# Side-chain swaps in a minibinder against a bacterial isomerase

The target was 5-carboxymethyl-2-hydroxymuconate Delta-isomerase from Streptomycetaceae.

Target sequence: MPHITIDYSGELEAAFDRRAFVRELHPMVLARTGSAGVCKTFCRPAAETYAGEGEAGPVAFVHVEVGLLPGRPEPLKARLAEQVLALLDKHLPAAASPGGEVIRSAEIRDLAASYRLRNARRAVPVPHGSGG

Starting binder: HRLSRDERAAIATLRRLARRRYGPDGDELVSSRKRALIENGLMEHAAEVVAESSDEEIEQILDNMAREFRVEGLKGFPAGIRPRPR

Predicted starting complex, target first:
């Protein structure tokens, strides 16, 4: 059920390994929210980014929005946003921005009551056959 | 695969609250969730959430989980599980 968008400054294309980030993001979101559904993520590059009056040079942004069915506690959502930021920090290392600034933000949003989903009749199978 | 002390405590809390919220069907709800978490190495995240949450907040999480099992039609979950009135 989680509906996720990742908006990122296009200049981060090479430094931000979105596949690696998403591979950790989806399981973490499912585990912390109690969701059994399939996470769906859009990664959306921004052609132009602007920040503040005094930031004439390029300033890069990454913003992650996690849309959930309503009914989860606000403290859970706040902590989930912190965990998303921690995961962003892992996947946007200091080497990616030693001479530049990368602003990071995350928000957890309740999906509207109008939300509808098709072709999710079963959850994506969780990998099975680990040597447990 | 062995669960840590904190992970076992989290499961015990989930079972206690699920039984309170859903009666006997609560055991199946928790067992299905536990199996999925163990198979994917995600118990630590779930244990952290339980440790940081009040009983009321955990009941809200359980209600969302039960709703998603009904909506997704996940194998092994009893159809028609209903929470007791609040």
């Amino acid at each position: 059920m989680p509906h996720i968008t990742i908006d990122y400054s296009g200049e981060l294309e090479a430094a931000f390994d979105r596949r690696a980030f998403v591979r950790e993001l989806h399981p973490m979101v499912l585990a912390r929210t109690g969701s059994a559904g399939v996470c769906k993520t859009f990664c959306r590059p921004a052609a132009e980014t602007y920040a503040g009056e005094g930031e004439a040079g390029p300033v890069a942004f990454v913003h992650v929005e996690v849309g959930l069915l309503p009914g989860r506690p606000e403290p859970l959502k706040a902590r989930l946003a912190e965990q998303v930021l921690a995961l962003l920090d892992k996947h946007l290392p200091a080497a990616a921005s030693p001479g530049g600034e990368v602003i990071r933000s995350a928000e957890i949003r309740d999906l509207a009551a109008s939300y509808r989903l098709r072709n999710a009749r079963r959850a994506v199978p969780v990998p099975h056959g680990s040597g447990g | 695969h062995r669960l840590s002390r904190d992970e076992r405590a989290a499961i015990a809390t989930l079972r206690r609250l699920a039984r309170r919220r859903y009666g006997p069907d609560g055991d199946e709800l928790v067992s299905s969730r536990k199996r999925a978490l163990i198979e994917n190495g995600l118990m630590e995240h779930a244990a952290e959430v339980v440790a940081e949450s009040s009983d009321e907040e955990i009941e809200q999480i359980l209600d969302n989980m039960a709703r998603e099992f009904r909506v997704e039609g996940l194998k092994g979950f009893p159809a028609g599980i209903r929470p007791r009135p609040r």

All structures and binding outcomes here were computed, not measured.

## The binder's fourth helix and its neighbors

Predicted affinity after Glu57→Gly/Glu68→Asp was reduced relative to the starting binder, the first baseline. Glu57 had rested against target Pro73, while Glu68 had formed a salt bridge with target Arg72 and hydrogen bonds with Ser35 and the Ala36 backbone. The candidate could not be placed reliably on the target, so the cause remained uncertain.

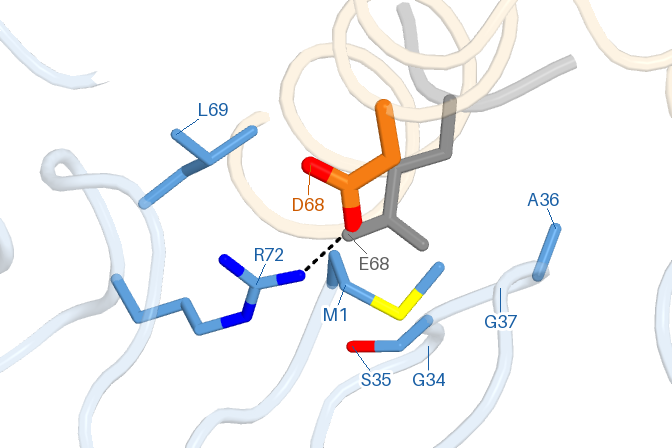
Glu68→Asp, with the old side chain in gray, the new in orange, and target residues including Ser35, Ala36 and Arg72 in blue. Dashes in these pictures mark polar contacts in a single prediction; some don't hold up in repeat predictions, and the text doesn't count them.

With Leu42→Ala/Val71→Phe, modeled affinity increased greatly, and this candidate became the baseline. In the loop after the fourth helix, Val71 had touched only target Met1, whereas Phe71 also reached Leu69, Tyr115 and Leu117, a hydrophobic patch suited to an aromatic ring. In the third helix, the smaller Ala42 kept target Pro27 but let go of Ala31. The binder shifted and gained backbone hydrogen bonds to the target's C-terminal stretch. Either swap could have driven the gain.

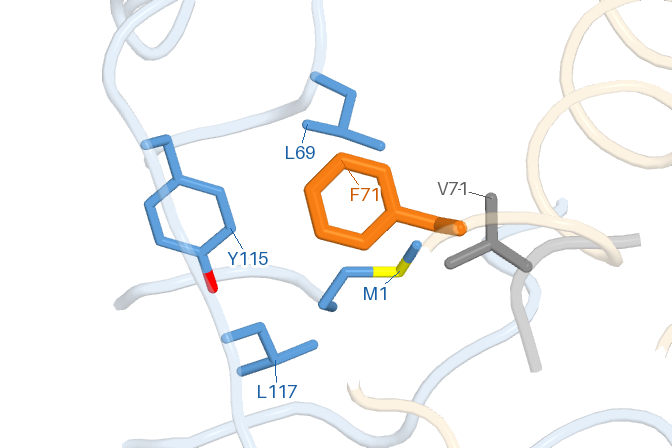
Val71→Phe beside target Met1, Leu69, Tyr115 and Leu117.

Once Glu68→Trp/Phe69→Asp was made, the binder was expected to bind far worse. Trp68 only grazed target Leu69 and could not replace the salt bridge to Arg72. Asp69 lost the phenyl ring's packing against target Ala36, Val124 and Pro127, nonpolar partners that offer little to a carboxylate.

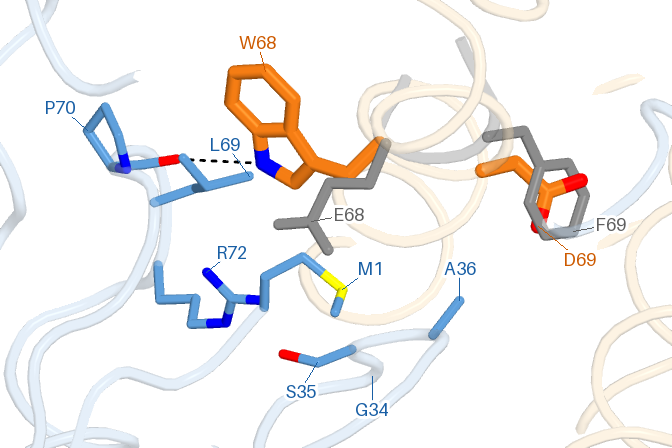
Glu68→Trp/Phe69→Asp near target Met1, Ala36, Leu69 and Arg72.

For Ala42→Trp/Glu68→Phe, the computed verdict was strongly unfavorable. No dependable model of the complex emerged. Crowding beside target Pro27 and removal of the charge facing Arg72 were both plausible causes.

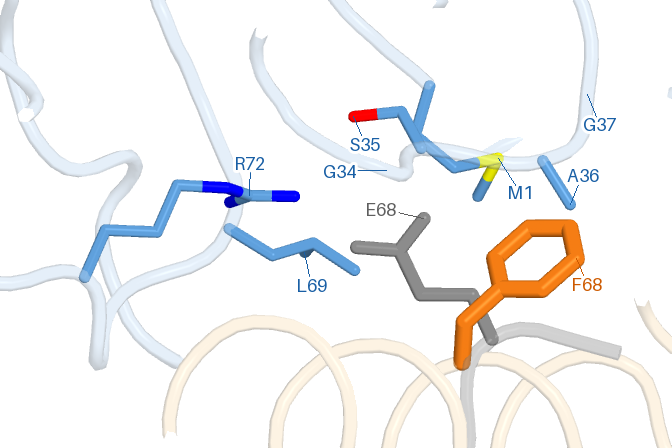
Glu68→Phe with target Met1, Ala36, Leu69 and Arg72.

Taken together, Phe69→His/Gly73→Lys appeared to disfavor binding in the model. His69 merely brushed target Ala36, and Lys73 lost the backbone hydrogen bonds that glycine had made with target Asn119 and Ala120. Glycine can adopt backbone angles that other residues resist, which may have helped this loop fit.

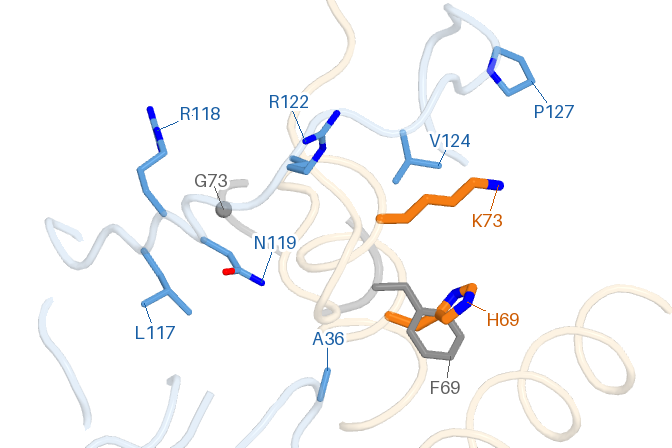
Phe69→His/Gly73→Lys near target Ala36, Asn119, Arg122 and Val124.

Predicted affinity fell after Phe69→Ala/Ile81→Phe. Ala69 retained only a trace of the ring's packing, at target Ala36. Farther along the binder, Ile81 had skimmed target Pro127, and Phe81 found no lasting partner, so the added ring apparently offered no compensation.

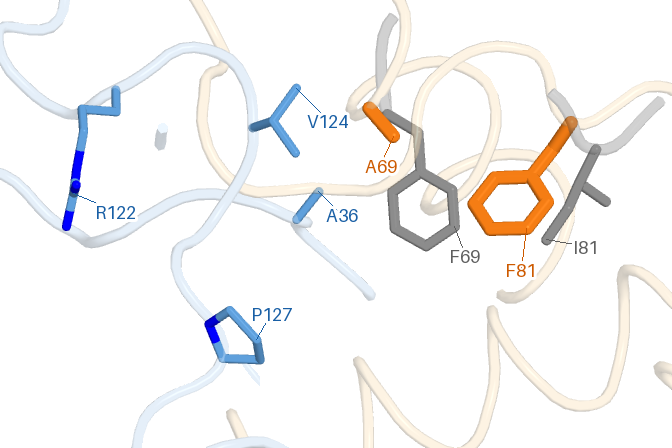
Phe69→Ala/Ile81→Phe with target Ala36, Arg122, Val124 and Pro127.

With Gly73→Thr/Leu74→Asp, modeled affinity decreased relative to the baseline. Leu74 had nestled among target Met1, Ala36, Ala120 and Arg122, but neither new loop residue held a stable contact. Burying a charge in place of leucine was probably costly, and replacing Gly73 again coincided with losing its backbone hydrogen bonds.

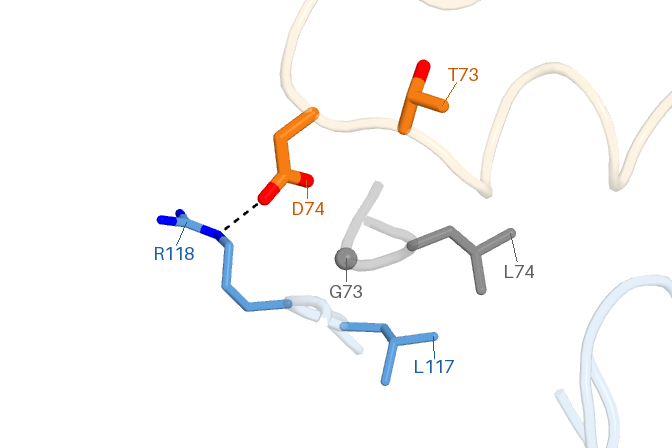
Gly73→Thr/Leu74→Asp near target Leu117 and Arg118, with the old binder overlaid on the new pose.

## Around target Arg32 and Arg72

Given Glu52→Gln/Ala79→Trp, the binder was predicted to bind worse. Glu52, in the third helix, had formed salt bridges with target Arg32 and Arg79, while the neutral Gln52 hardly reached Arg32. Binder position 79 made no persistent contact before or after, so the missing charge was the likelier explanation.

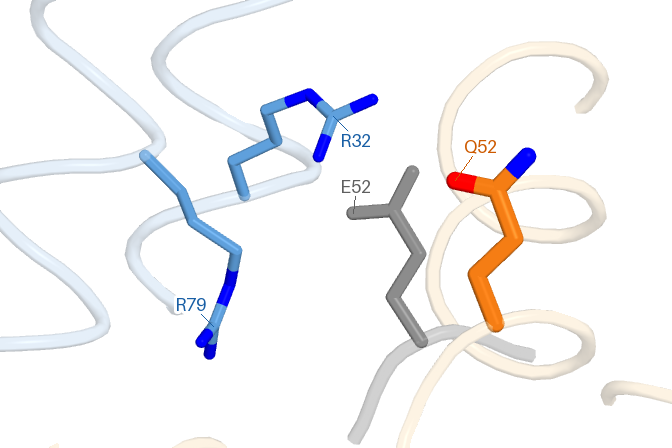
Glu52→Gln beside target Arg32 and Arg79.

The computed verdict on Arg33→Leu/Val49→Leu was strongly unfavorable. Arg33, in the second helix, had hydrogen-bonded to the backbone of target Ala31, which a leucine side chain cannot do. Leu49 lay against target Arg32 just as valine had. Its extra bulk may have contributed to the binder's shift away from target Arg122 and Val124.

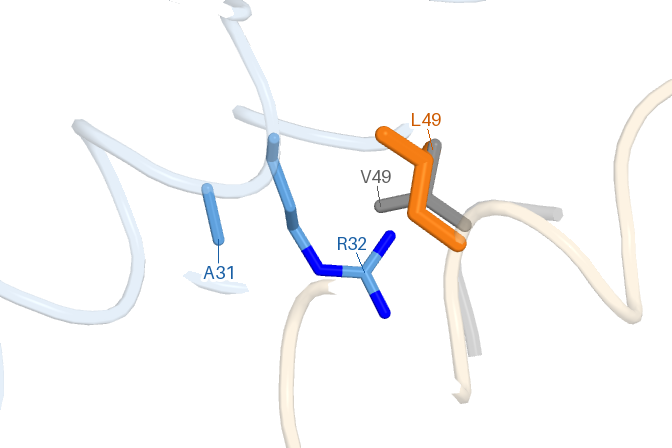
Val49→Leu beside target Ala31 and Arg32.

As a pair, Gln60→Trp/Glu68→His appeared to weaken modeled binding. Trp60 kept glutamine's contact with target Pro73 and added Gly71. His68 touched target Met1 and Ser35 but lost the Arg72 salt bridge and the Ala36 backbone hydrogen bond, losses that may have outweighed the added packing.

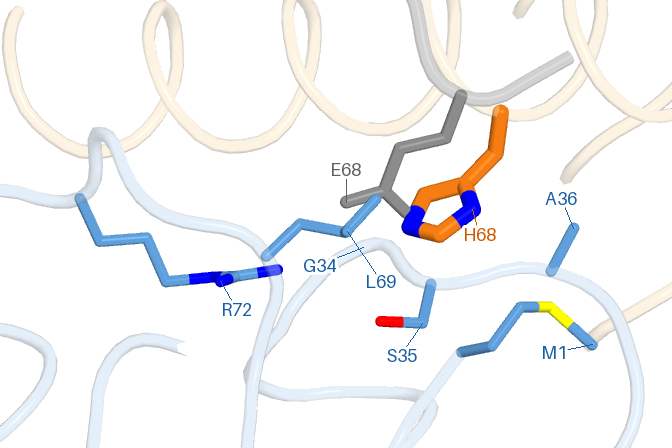
Glu68→His with target Met1, Ser35, Ala36 and Arg72.

Predicted affinity after Glu68→Asp/Phe69→Ala was about unchanged, and the baseline stayed. Ala69 gave up most of the ring's packing, but the shorter Asp68 still paired with target Arg72. Both swaps had appeared in poorer candidates with other partners. Their tolerance here suggested that charge mattered more than length at position 68, and that the ring at 69 was not indispensable.

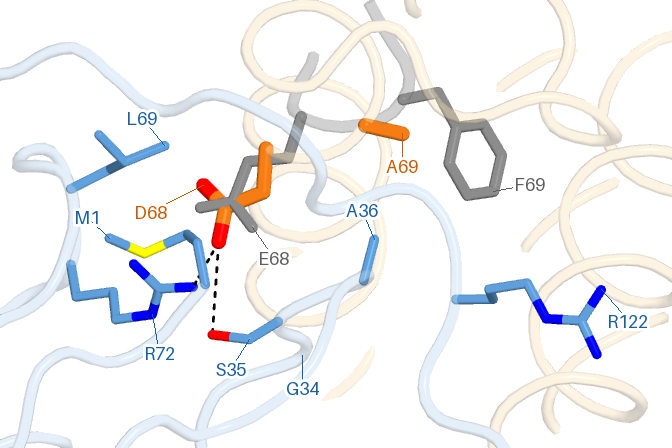
Glu68→Asp/Phe69→Ala near target Ala36, Leu69, Arg72 and Arg122.

## The target's C-terminal stretch

With Ala42→Leu/Leu74→Ile, modeled affinity dropped sharply. Leu42 regained target Ala31, while Ile74 kept only target Ala36, losing Met1, Ala120 and Arg122. Isoleucine branches closer to the backbone and may have fitted poorly. Alternatively, the bulkier residue at 42 may have pushed the binder out of its baseline position.

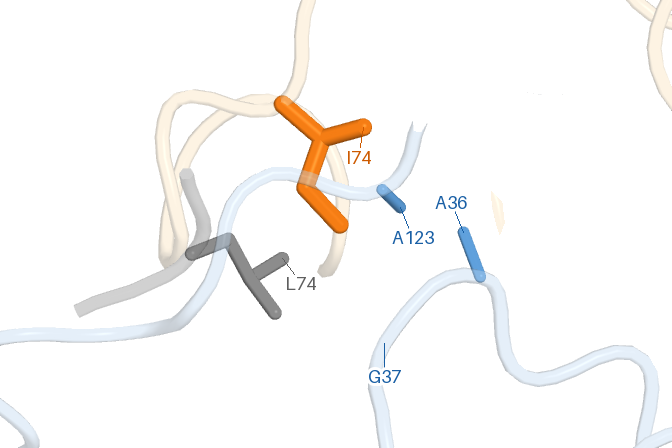
Leu74→Ile near target Ala36, Gly37 and Ala123, with the old binder overlaid on the new pose.

After Glu28→Tyr/Arg67→Leu, the binder was expected to bind worse. Glu28, in the second helix, had lightly touched target residues Pro127 to Ser130, and Tyr28 made no lasting contact. Arg67 had skimmed target Pro70 and Gly71, and Leu67 only Pro70. Backbone hydrogen bonds from binder Phe69 and Gly73 also vanished, but the faint contacts at the swapped sites did not explain the result.

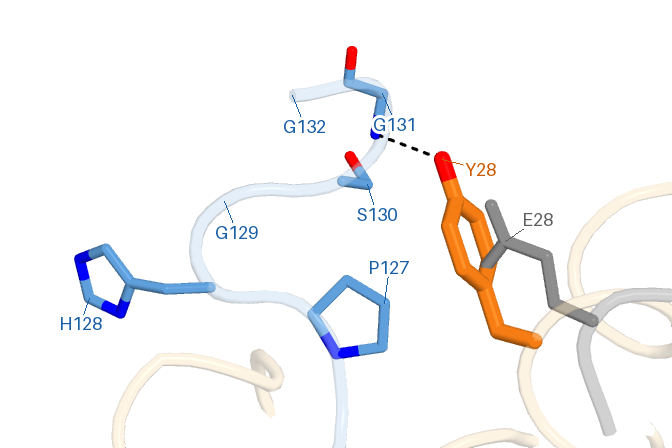
Glu28→Tyr with target Pro127 through Gly132.

For Ala36→Phe/Glu39→Asp, the computed verdict was favorable, and both second-helix swaps entered the baseline. Binder Ala36 had touched target Val124. In the shifted complex, Phe36 lay against target Leu30 and Ala36 instead. Asp39 lost glutamate's slight contact with target Pro125, so the ring covering nonpolar surface seemed the likelier contributor, though it was never tested alone.

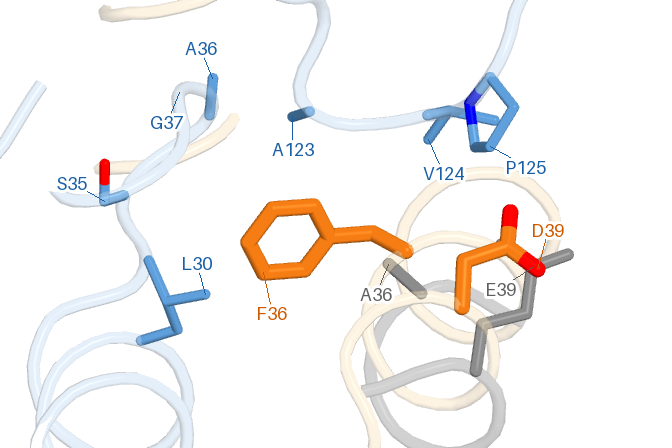
Ala36→Phe/Glu39→Asp near target Leu30, Ala36, Val124 and Pro125.

## The target's Gly34 loop and nearby surface

Together, Arg33→Ile/Lys75→Ser appeared to disfavor predicted binding. Arg33 had hydrogen-bonded to the backbone of target Leu30 and leaned on Gly34, while the backbone of binder Lys75 had bonded to target Arg122. Neither replacement stayed in contact, so either loss could have mattered.

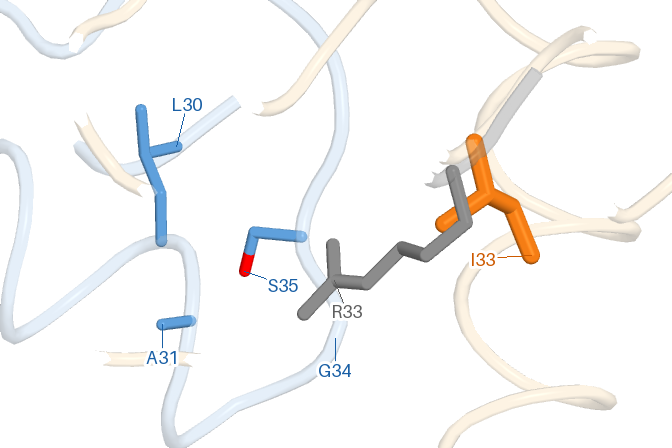
Arg33→Ile beside target Leu30, Ala31, Gly34 and Ser35.

Predicted affinity improved after His45→Ala/Met65→Phe, making this candidate the baseline. In the fourth helix, Phe65 preserved methionine's backbone hydrogen bond with target Gly34 and its contact with Ala36, and added packing against Gly34. Glycine leaves the backbone exposed, which may have suited a flat ring. In the third helix, Ala45 kept target Pro27 but released Met28. The two contributions could not be separated.

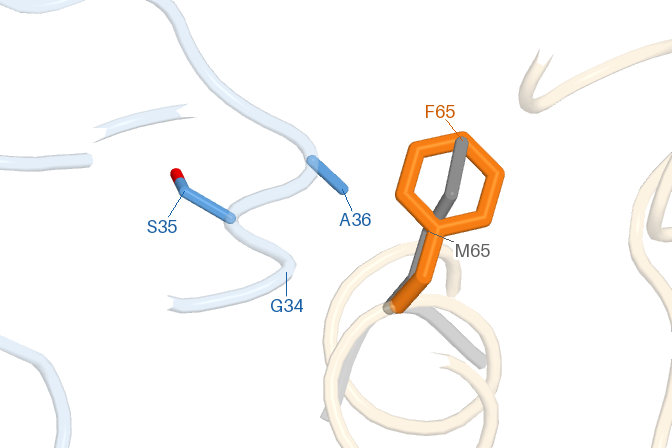
Met65→Phe beside target Gly34, Ser35 and Ala36.

With Arg33→Val/Phe71→Ser, modeled affinity roughly matched the baseline, which was retained. Val33 lost arginine's hydrogen bonds to the backbone of target Leu30 and Ser35, and Ser71 left the patch formed by target Met1, Leu69, Tyr115 and Leu117. Binder Phe69 regained target Ala36, but the contacts did not explain why such losses were tolerated. The result cautioned against treating either Arg33 or Phe71 as essential.

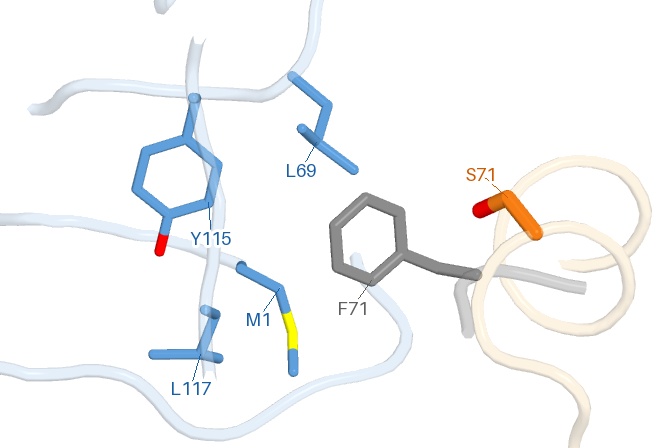
Phe71→Ser with target Met1, Leu69, Tyr115 and Leu117.

## The interface as a whole

The best design carried Ala36→Phe/Glu39→Asp/Leu42→Ala/His45→Ala/Met65→Phe/Val71→Phe and was predicted to bind far better than the starting binder, with a confidently modeled interface.

Final binder: HRLSRDERAAIATLRRLARRRYGPDGDELVSSRKRFLIDNGAMEAAAEVVAESSDEEIEQILDNFAREFRFEGLKGFPAGIRPRPR

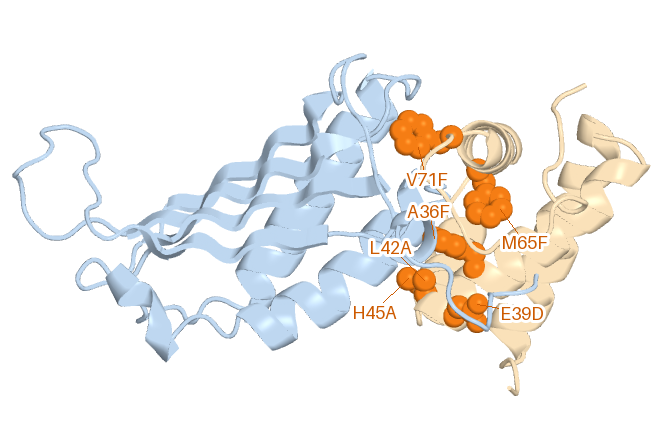
The final complex, with the target in pale blue, the binder in pale orange, and side chains that differ from the start as orange spheres.

Because swaps came in pairs, preferences at single positions remained inferences. The predictions favored a binder that surrounded the target's Gly34 to Gly37 loop with hydrophobic side chains, namely phenylalanine at 36 and 65 and leucine at 74. They also favored small residues at binder positions 42 and 45, facing target Pro27, and acidic ones at 52 and 68, facing target Arg32 and Arg72. Binder Phe71 covered the patch around target Tyr115, and binder Arg33 bonded to the target backbone, although one candidate lost both at no clear predicted cost.

The changes to avoid were those found only in candidates with weaker predicted binding, chiefly removing the negative charge at binder position 52 or 68, adding bulk at 42, and replacing Gly73 or Leu74.